The target is homoarginine-6-hydroxylase 2-ODD-C23.2 from Arabidopsis thaliana.

Target sequence: MVIYHRKVVFTYVRAKRFYHFLNIEMVTDFKSLLPVIDISPLLAKCDDFDMAEDAGVVEVVGKLDRACRDVGFFYVIGHGISDDLINKVKEMTHQFFELPYEEKLKIKITPTAGYRGYQRIGVNFTSGKQDMHEAIDCYREFKQGKHGDIGKVLEGPNQWPGNPQEYKDLMEKYIKLCTDLSRNILRGISLALGGSPYEFEGKMLRDPFWVMRIIGYPGVNQENVIGCGAHTDYGLLTLINQDDDKTALQVKNVDGDWIPAIPIPGSFICNIGDMLTILSNGVYQSTLHKVINNSPKYRVCVAFFYETNFEAEVEPLDIFKEKHPRKETSQVAKRVVYGQHLINKVLTTFANLVENS

Starting minibinder sequence: DEAVKRLIEAAEELLKEAEELIKNGDLEEAIKAAEWLLLEVKYLIFYARMLMEQGDLEAARRLLQLATELINLAQEIVDLALKLNPDSEEAKRLLEEVKKLIDRLEQLLEEIKN

Predicted complex (target, then binder):
Amino acid sequence: MVIYHRKVVFTYVRAKRFYHFLNIEMVTDFKSLLPVIDISPLLAKCDDFDMAEDAGVVEVVGKLDRACRDVGFFYVIGHGISDDLINKVKEMTHQFFELPYEEKLKIKITPTAGYRGYQRIGVNFTSGKQDMHEAIDCYREFKQGKHGDIGKVLEGPNQWPGNPQEYKDLMEKYIKLCTDLSRNILRGISLALGGSPYEFEGKMLRDPFWVMRIIGYPGVNQENVIGCGAHTDYGLLTLINQDDDKTALQVKNVDGDWIPAIPIPGSFICNIGDMLTILSNGVYQSTLHKVINNSPKYRVCVAFFYETNFEAEVEPLDIFKEKHPRKETSQVAKRVVYGQHLINKVLTTFANLVENS
Amino acid sequence: DEAVKRLIEAAEELLKEAEELIKNGDLEEAIKAAEWLLLEVKYLIFYARMLMEQGDLEAARRLLQLATELINLAQEIVDLALKLNPDSEEAKRLLEEVKKLIDRLEQLLEEIKN
């Protein structure tokens, strides 16, 4: 375990030291690298009354603040989720996507299945261009009637693959861990914004909805194949667990340049979304990102989206309006009803999927 | 002052919701509400400590008094859950958290007197 973790960190550090030793300016522009944040000091104290005063927490909070003010993307290490689990999630996802098409269609996305399930390659479009991926869409399950007429659209269980047989149990364990990890990272982000640790755990935020997209990108023999077009995420926080092969994820920095998100084995890539932009009163901006595939290898990406409560009316939190007052002209601070927004996107996506089938 | 009013209103609303769940006999949801009550207590303690550092002891006392009400209800829920299922690991965990928060509240209330 220690050797595996040290192997990941050691490989990355060795590459940087090698170029520096040779006096090569390969990594002279830190704007081209995403921050790597070890959150273990935050996790060690996140349940303590005095976490805000802990020196380790203060250091992590500073790194989170800088990352969220700058590019809005960062790697998370020291997260406490085992490498075995992280790798099994990807391995079992590979096994499912390798199945015959007819087997994958057994869990096909339908309105009757609550818009949960499998989508085949080539039916998703972003900005009029075909996204070359297949996916399984999953959402938090909830009791019938809990979210009224609007929520009825998403009622019902997720459609988990039966092959591999252990897939459901593995993913439900993984989702619980990702939910807890996201909550703890958000405690650090709350502190970074100058609030208490718990500002993202108030009435409209403490029973979070979640979305998971389990994505497979076919290998390509061409350059610059669009796997997923440029977009921002709409929730609070995204955790990305991806294959550590070729770099495909690109992130738009504050200078308007697309920079690569080079995979770091055993890490999550973490980014902020549109709801966090609103809640922070615009202090943190959600980040445009895309997936451009240049690899002949099949690539898996499991994206976990930590959201608000389904019924949340999302507006800037009062504490952050007070600590970070807006300029006279603000185009980003608006009230949004999360559940209505989600359902509109779900219905629009499905309608486009049917049209392009 | 306006921030304190918002904190009090949010906590009182949660208290009312939790009492309704107990009255309706929805124990599973009441246990979840107990977790949220204890989270709100931590929130109130954080801001009470900040108010104490700023010298606003009256506002701090109000927040700590409200936190005590939330803990008492959370303890009632946890005691009921343990009466119905003495082996509940979730209820045992919440009981330990209640004890820690009571100790912390008593400490802070004593600090205000001095």
């Amino acid at each position: 375990m220690v050797i595996y973790h040290r192997k990941v960190v050691f490989t990355y550090v060795r590459a940087k030291r090698f170029y520096h030793f040779l006096n090569i300016e390969m990594v002279t522009d830190f704007k081209s690298l995403l921050p790597v944040i070890d959150i273990s000091p935050l996790l060690a104290k996140c349940d303590d009354f005095d976490m805000a005063e802990d020196a380790g927490v203060v250091e992590v909070v500073g790194k989170l603040d800088r990352a969220c003010r700058d590019v809005g993307f960062f790697y998370v290490i020291g997260h406490g989720i085992s490498d075995d689990l992280i790798n099994k999630v990807k391995e079992m996802t590979h096994q499912f996507f390798e199945l015959p098409y007819e087997e994958k269609l057994k869990i096909k996305i339908t309105p009757t299945a609550g818009y949960r399930g499998y989508q085949r390659i080539g039916v998703n479009f972003t900005s009029g261009k075909q996204d070359m991926h297949e996916a399984i869409d999953c959402y938090r399950e909830f009791k019938q009637g809990k979210h009224g007429d609007i929520g009825k659209v998403l009622e019902g269980p997720n459609q988990w693959p039966g092959n591999p047989q252990e897939y459901k149990d593995l993913m439900e364990k993984y989702i619980k861990l990702c939910t807890d990890l996201s909550r703890n990272i958000l405690r650090g982000i709350s502190l970074a914004l100058g609030g208490s640790p718990y500002e993202f755990e108030g009435k409209m935020l403490r029973d979070p909805f979640w979305v998971m997209r389990i994505i497979g990108y076919p290998g390509v023999n061409q350059e610059n194949v669009i796997g997923c077009g440029a977009h921002t995420d709409y929730g609070l926080l995204t955790l990305i667990n991806q294959d550590d092969d070729k770099t495909a994820l690109q992130v738009k920095n504050v200078d308007g340049d697309w920079i690569p998100a080079i995979p770091i084995p055993g890490s999550f890539i973490c980014n902020i979304g549109d709801m966090l932009t609103i809640l922070s009163n615009g202090v943190y901006q959600s980040t445009l990102h895309k997936v451009i595939n240049n690899s002949p290898k099949y690539r898996v990406c499991v994206a976990f989206f930590y959201e608000t409560n389904f019924e949340a009316e999302v507006e800037p939190l009062d504490i952050f309006k007070e600590k970070h007052p807006r300029k006279e002209t603000s185009q980003v601070a608006k009230r949004v009803v999360y559940g209505q927004h989600l359902i509109n996107k779900v219905l629009t996506t499905f309608a486009n999927l049917v049209e392009n089938s | 002052d306006e921030a304190v009013k918002r904190l009090i209103e949010a906590a009182e609303e949660l208290l009312k919701e939790a009492e309704e769940l107990i009255k309706n006999g929805d124990l599973e949801e009441a246990i979840k509400a107990a977790e949220w009550l204890l989270l709100e207590v931590k929130y109130l303690i954080f801001y009470a400590r900040m108010l104490m550092e700023q010298g606003d002891l009256e506002a701090a006392r109000r927040l700590l008094q409200l936190a005590t009400e939330l803990i008492n209800l959370a303890q009632e829920i946890v005691d009921l859950a343990l009466k119905l299922n003495p082996d509940s690991e979730e209820a045992k965990r919440l009981l330990e958290e209640v004890k820690k928060l009571i100790d912390r509240l008593e400490q802070l209330l004593e600090e205000i007197k001095n």

All structures and effects on binding are computed predictions, presumably reasonable estimates but not measurements.

## Round 1: W36M/R49N

Both mutations lie in binder helix 2, where W36 rests against target R206 and D207, and R49 forms salt bridges with target D50 and E53. W36M/R49N probably impairs binding, so the starting design remains the running best.

M36 only grazes target R206, N49 finds no lasting partner, and binder R104 loses its salt bridge to target D50. Giving up either the broad indole ring or the positive charge could be costly, and this round cannot separate the two.

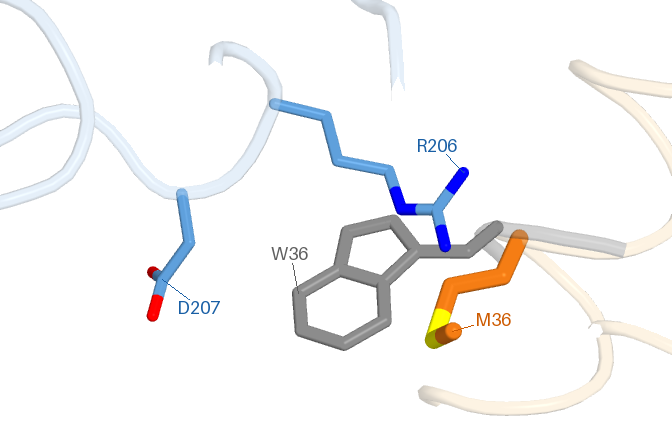
W36M beside target R206 and D207, with the old side chain in gray, the new one in orange and target residues in blue. Each close-up shows one of several predicted models, with close polar atoms joined by dashes; the text goes by what most predictions agree on, which may be fewer bonds.

## Round 2: Y47E

Binder Y47, in helix 2, lies against target S196 and hydrogen bonds to its backbone and to target E199. The Y47E variant is predicted to bind about the same, and it is set aside.

E47 loses those bonds and puts a negative charge near target E199, while binder R49 gains a hydrogen bond to the backbone of target F49. Despite its contacts, the tyrosine appears dispensable here.

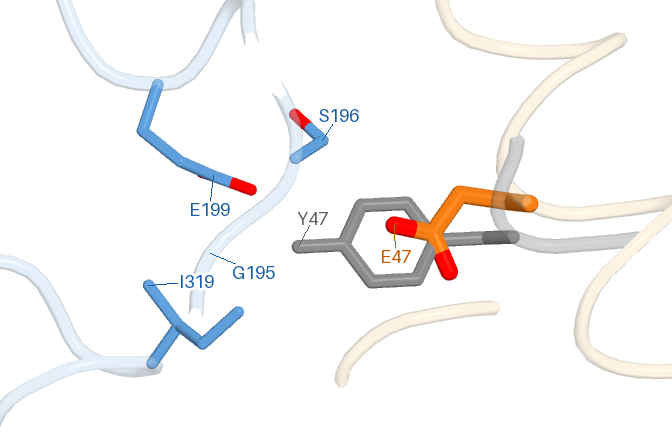
Y47E with target G195, S196, E199 and I319.

## Round 3: A3R/A10L/Y47L

Binder A3 and A10, in helix 1, make no lasting target contact, whereas Y47 engages target S196 and E199. The complex bearing A3R/A10L/Y47L is likely far looser than with the running best, and the mutations are dropped.

R3 brushes target I319 and E322, L10 meets target K203, and L47 loses touch with the target. Since glutamate is tolerated at position 47, the missing tyrosine alone is an unlikely explanation. Leucine may suit either polar site poorly, but no mutation is isolated.

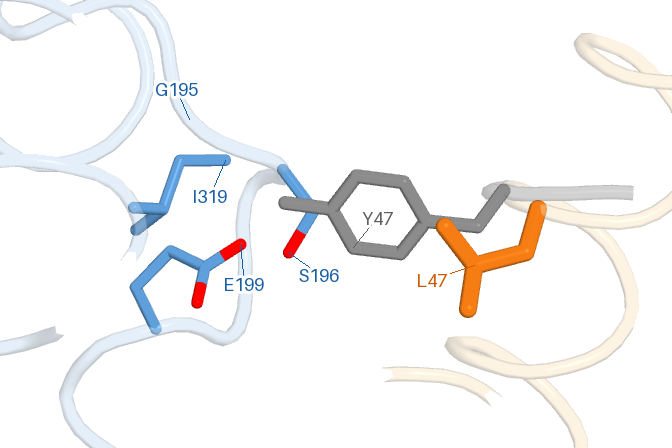
Y47L with target G195, S196, E199 and I319.

## Round 4: Y47E/L101A

Binder Y47 contacts target S196 and E199, and binder L101, in helix 4, leans on target F49. When Y47E/L101A is introduced, predicted binding is improved, and this variant becomes the running best.

E47 again sits near target E199. A101 still touches target F49, now joined by binder K42 and I45. Comparison with round 2 points to L101A, whose smaller side chain may let helix 2 settle against the aromatic ring.

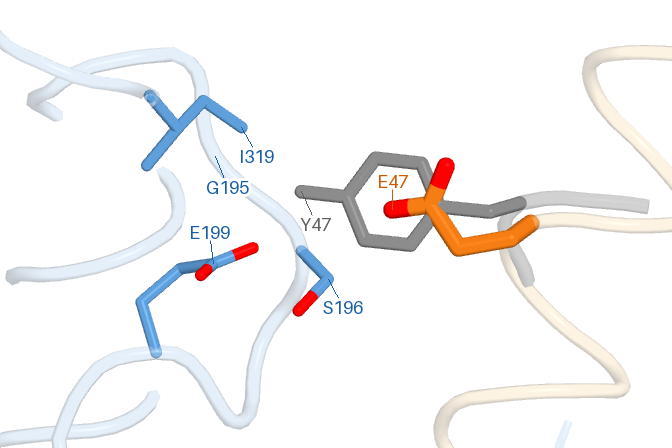
Y47E in the double mutant, with target G195, S196, E199 and I319.

## Round 5: A3R/A30L/A101L

Of these binder alanines, only A101 holds a target contact, with F49. With A3R/A30L/A101L, the binder is expected to end up binding about as well as before, so the running best stands.

R3 reaches target I319, L30 in helix 2 finds no partner, and L101 touches target F49 while binder K42 leaves it. New salt bridges from binder E17 and D26 to target R206 and K143, respectively, may offset a cost of restoring leucine.

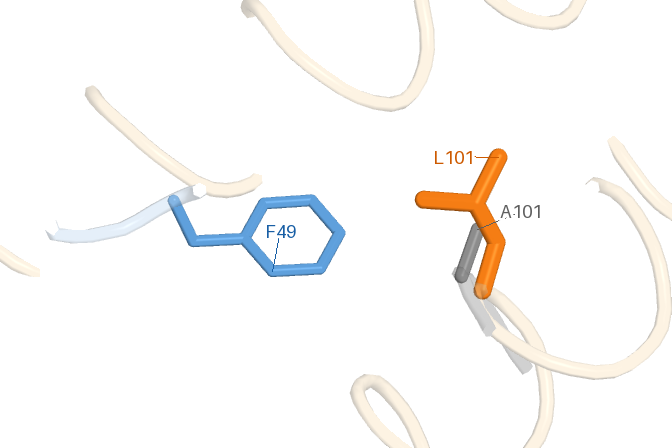
A101L beside target F49.

## Round 6: L39K/R49Y/K100M/R104W

Binder L39, in helix 2, nestles against target Y198, E201 and R206, and R49 pairs with target D50 and E53. In binder helix 4, K100 grazes target F49, while R104 lies against that ring and pairs with target D50. L39K/R49Y/K100M/R104W probably impairs binding severely and is rejected.

The binder can no longer be placed reliably, so its new contacts cannot be interpreted. Putting a charge at a packed position while removing both arginines facing an acidic patch is a plausible cause.

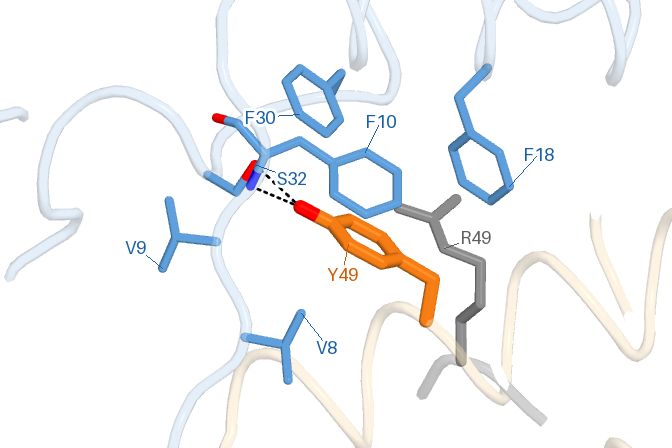
R49Y, with the previous binder superimposed on the new pose and target V8, V9, F10, F18, F30 and S32 drawn.

## Round 7: L14Y/E40Q/R49Y

Binder L14, in helix 1, lightly touches target R206. In helix 2, E40 has no regular partner and R49 bridges to target D50 and E53. For L14Y/E40Q/R49Y, the modelled interface binds far worse, and the running best is retained.

Y14 hydrogen bonds to target R206 and Y49 to target E53, while Q40 stays unengaged. However, binder E13, W36 and Y43 lose contacts with target K203, D207 and Y198, respectively. The new hydrogen bonds may be poor compensation for lost salt bridges and disturbed packing.

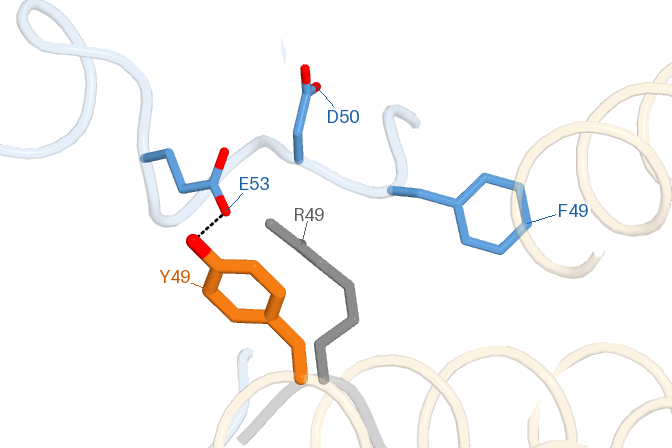
R49Y with target F49, D50 and E53.

## Round 8: A3R/A30L/E35D/E40D/E47Y

Binder A3, A30, E35 and E40 have no persistent target contacts, and E47 lies near the like charge of target E199. The complex bearing A3R/A30L/E35D/E40D/E47Y is likely tighter than with the running best, and all five mutations are carried forward.

R3 touches target I319 and pairs with target E322, D40 forms a salt bridge with target R206, and Y47 recovers target S196 and E199. L30 and D35 remain unengaged. Better charge matching is a reasonable explanation, though the credit belongs to the set.

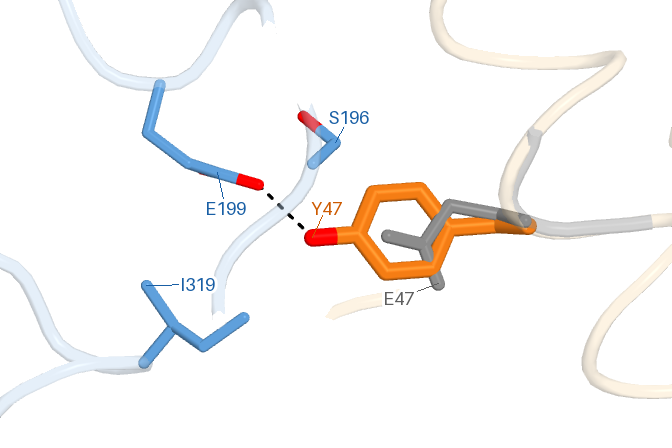
E47Y with target S196, E199 and I319.

## Round 9: V4L/A59G

Binder V4, in helix 1, and A59, in helix 3, do not engage the target. When V4L/A59G is introduced, computed binding is essentially unchanged, and neither mutation is kept.

The new residues also stay off the target, which probably explains the tolerance. Contacts gained elsewhere, including a salt bridge from binder D26 to target K143, bring no evident benefit.

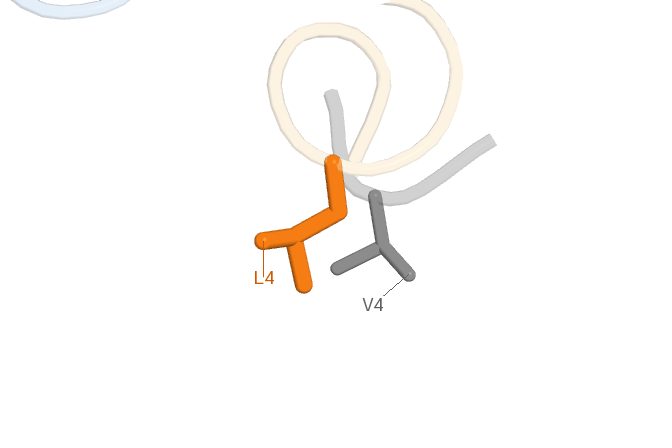
V4L, with no target residue near enough to draw.

## Round 10: L39I

Binder L39 sits against target Y198, E201 and R206. As for L39I, the binder is predicted to bind about as well as before, so leucine stays.

I39 keeps target Y198 and E201 but leaves R206, against which binder L14 now rests. The site seems to accept either of these equally sized hydrophobic side chains.

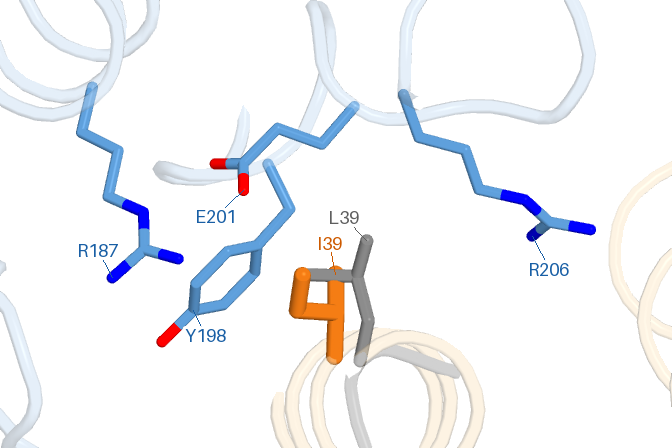
L39I with target R187, Y198, E201 and R206.

## Round 11: E19K/L39I

The same mutation of L39, beside target Y198, E201 and R206, is joined by a charge reversal at binder E19, a helix 1 residue with no target partner. E19K/L39I probably makes no difference to binding and is not adopted.

K19 stays unengaged and I39 packs as in round 10. Binder E17 pairs with target K203, and binder W36 and Y47 gain hydrogen bonds to the target backbone. Additional polar contacts need not help, perhaps because they replace interactions with water.

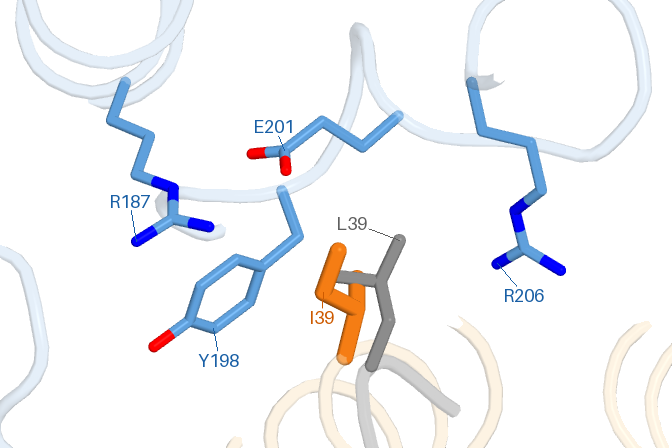
L39I in the double mutant, with target R187, Y198, E201 and R206.

## Round 12: E19K/I22L/L39I/L80A

Binder I22, in helix 1, and L80, in helix 3, lack lasting target contacts, as does E19; L39 touches target Y198, E201 and R206. For E19K/I22L/L39I/L80A, the interface is predicted to bind better, making this the running best.

Of the new residues, only I39 contacts the target. Binder E17 and D26 gain salt bridges to target R206 and K143, respectively, and W36 bonds to the backbone of target R206, while D40 loses its bridge. Comparison with round 11 credits I22L, L80A or both. They may adjust how the helices pack together, but the contacts do not establish a mechanism.

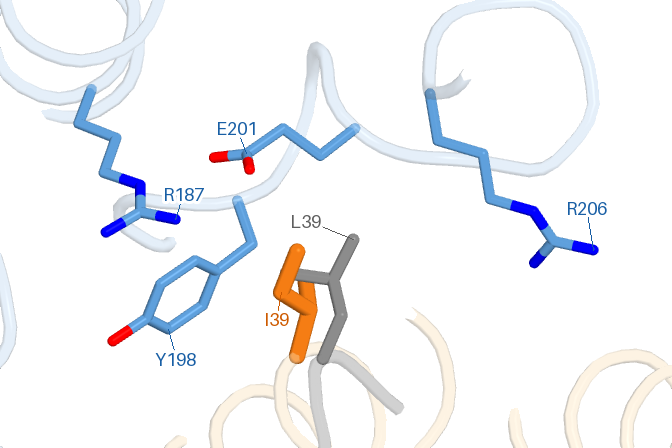
L39I in the quadruple mutant, with target R187, Y198, E201 and R206.

## Round 13: E12R

Binder E12, in helix 1, has no stable target partner. The complex bearing E12R is likely no different from the running best, which is retained.

R12 finds no partner either, so the reversed charge presumably lies too far from the target to matter.

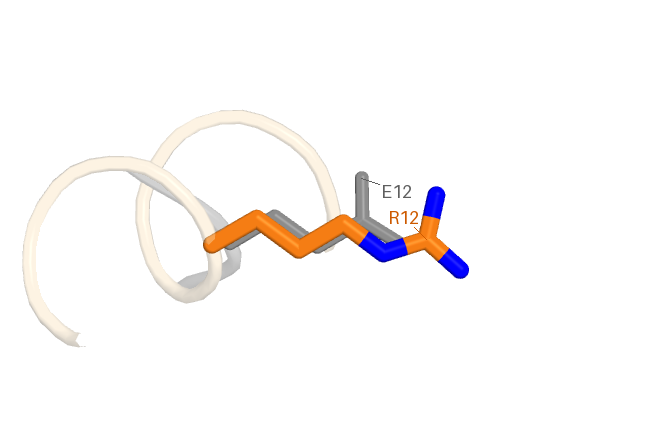
E12R, with no target residue close enough to show.

## Round 14: E12R/A33M

Like E12, binder A33 in helix 2 makes no sustained target contact. When E12R/A33M is introduced, predicted binding is left essentially unchanged, and the pair is discarded.

Neither new side chain engages the target. Binder D40 regains target R206 while binder D26 loses target K143, an exchange of salt bridges that may roughly cancel.

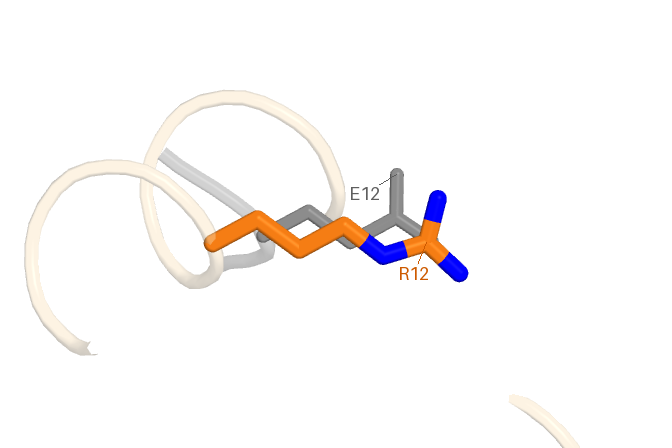
E12R in the double mutant, with no target residue in drawing range.

## Round 15: L7F/E9R/A10R

Binder L7, E9 and A10 all lie in helix 1 without lasting target contacts. With L7F/E9R/A10R, the binder is expected to end up binding slightly better, and the variant becomes the running best.

F7 and R9 stay unengaged, but R10 hydrogen bonds to the backbone of target Y198 and E201 and rests on target G202. Arginine's reach and hydrogen bond donors suit exposed backbone carbonyls. Binder D40 also regains target R206. The gain may be small because R10 approaches that same positive residue, and binder R3 and R6 lose salt bridges to target E322 and D318, respectively. No single mutation is isolated.

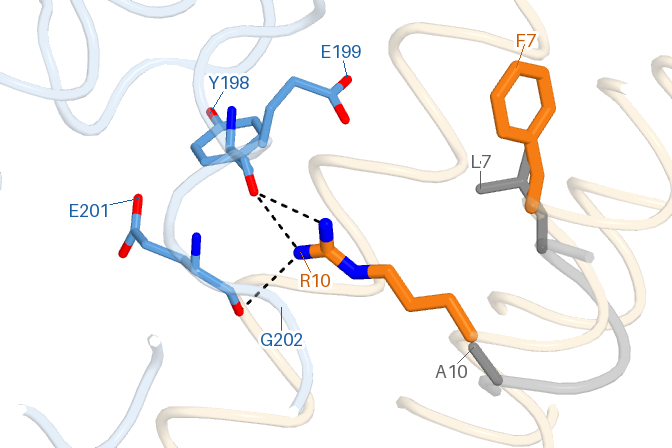
A10R and L7F with target Y198, E199, E201 and G202.

## Round 16: R49S/K100M

Binder R49 pairs with target D50 and E53, and K100 skims target F49. R49S/K100M probably makes no difference to binding and is not carried forward.

S49 loses both salt bridges, M100 still only skims the ring, and binder R104 loses target D50. These bridges thus seem dispensable in this background, which suggests that removing R49 does not by itself explain rounds 1, 6 and 7.

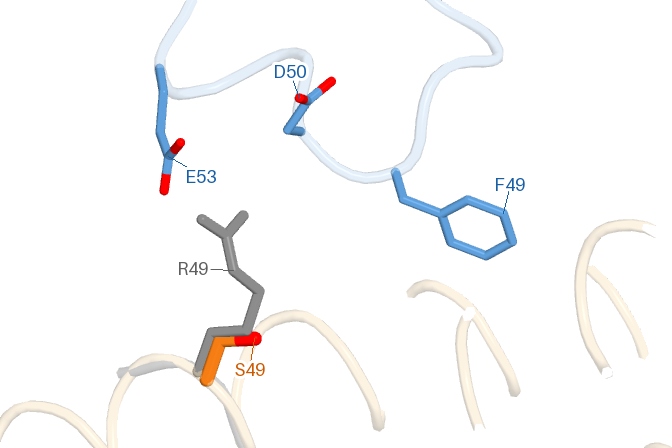
R49S with target F49, D50 and E53.

## Round 17: D26W/I45V

Binder D26, in a loop, pairs with target K143, and I45, in helix 2, lies against target F49. For D26W/I45V, the modelled interface binds no differently, and the running best stands.

W26 merely brushes target K143, while V45 keeps target F49 and is joined there by binder V41. That packing and a new salt bridge from binder D35 to target R183 may compensate for the lost pair.

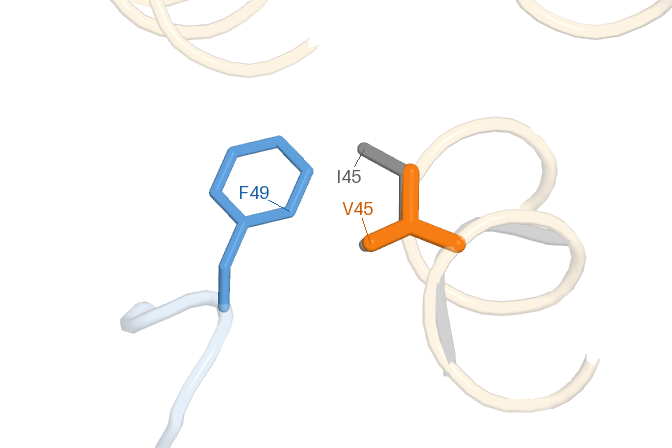
I45V beside target F49.

## What the target wants from a binder

The best design comes from round 15 and is predicted to bind far better than the start, with a confidently modelled interface. It carries A3R/L7F/E9R/A10R/E19K/I22L/A30L/E35D/L39I/E40D/L80A/L101A.

Final sequence: DERVKRFIRRAEELLKEAKELLKNGDLEELIKAADWLLIDVKYLIFYARMLMEQGDLEAARRLLQLATELINLAQEIVDAALKLNPDSEEAKRLLEEVKKAIDRLEQLLEEIKN

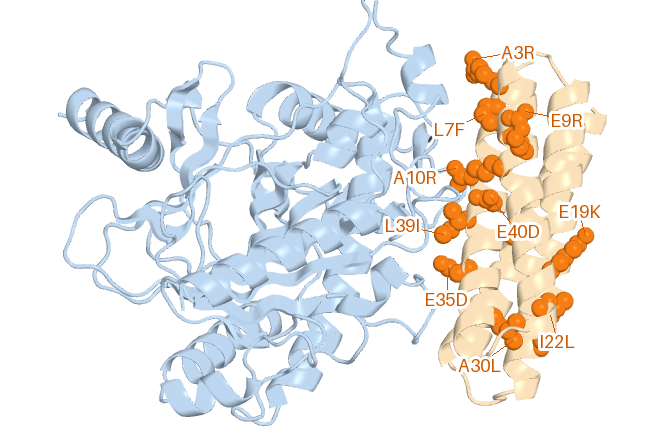
The final complex, with the target in pale blue, the binder in pale orange and side chains that differ from the start as orange spheres.

The predictions favor an aromatic and hydrophobic face on binder helix 2. W36 covers target R206 and D207, Y43 and a leucine or isoleucine at position 39 meet target Y198, and F46 lies on target A52, S196 and P197. Target F49 is surrounded by binder K42, isoleucine or valine at 45, R104 and position 101, where alanine can be preferable to leucine.

Around this core, the favored combinations include binder R10 against the target backbone, D40 near target R206, and Y47 at target S196 and E199, although none is shown to help alone. Salt bridges from binder D26 and R49 appear replaceable, whereas positions 22 and 80, taken together, matter without contacting the target.

The predictions disfavor combinations that trade binder W36 for methionine, put lysine at 39, put tyrosine at 49, or place leucine at both 10 and 47. Each of these comes with other mutations, so the caution applies most firmly to the combinations tried.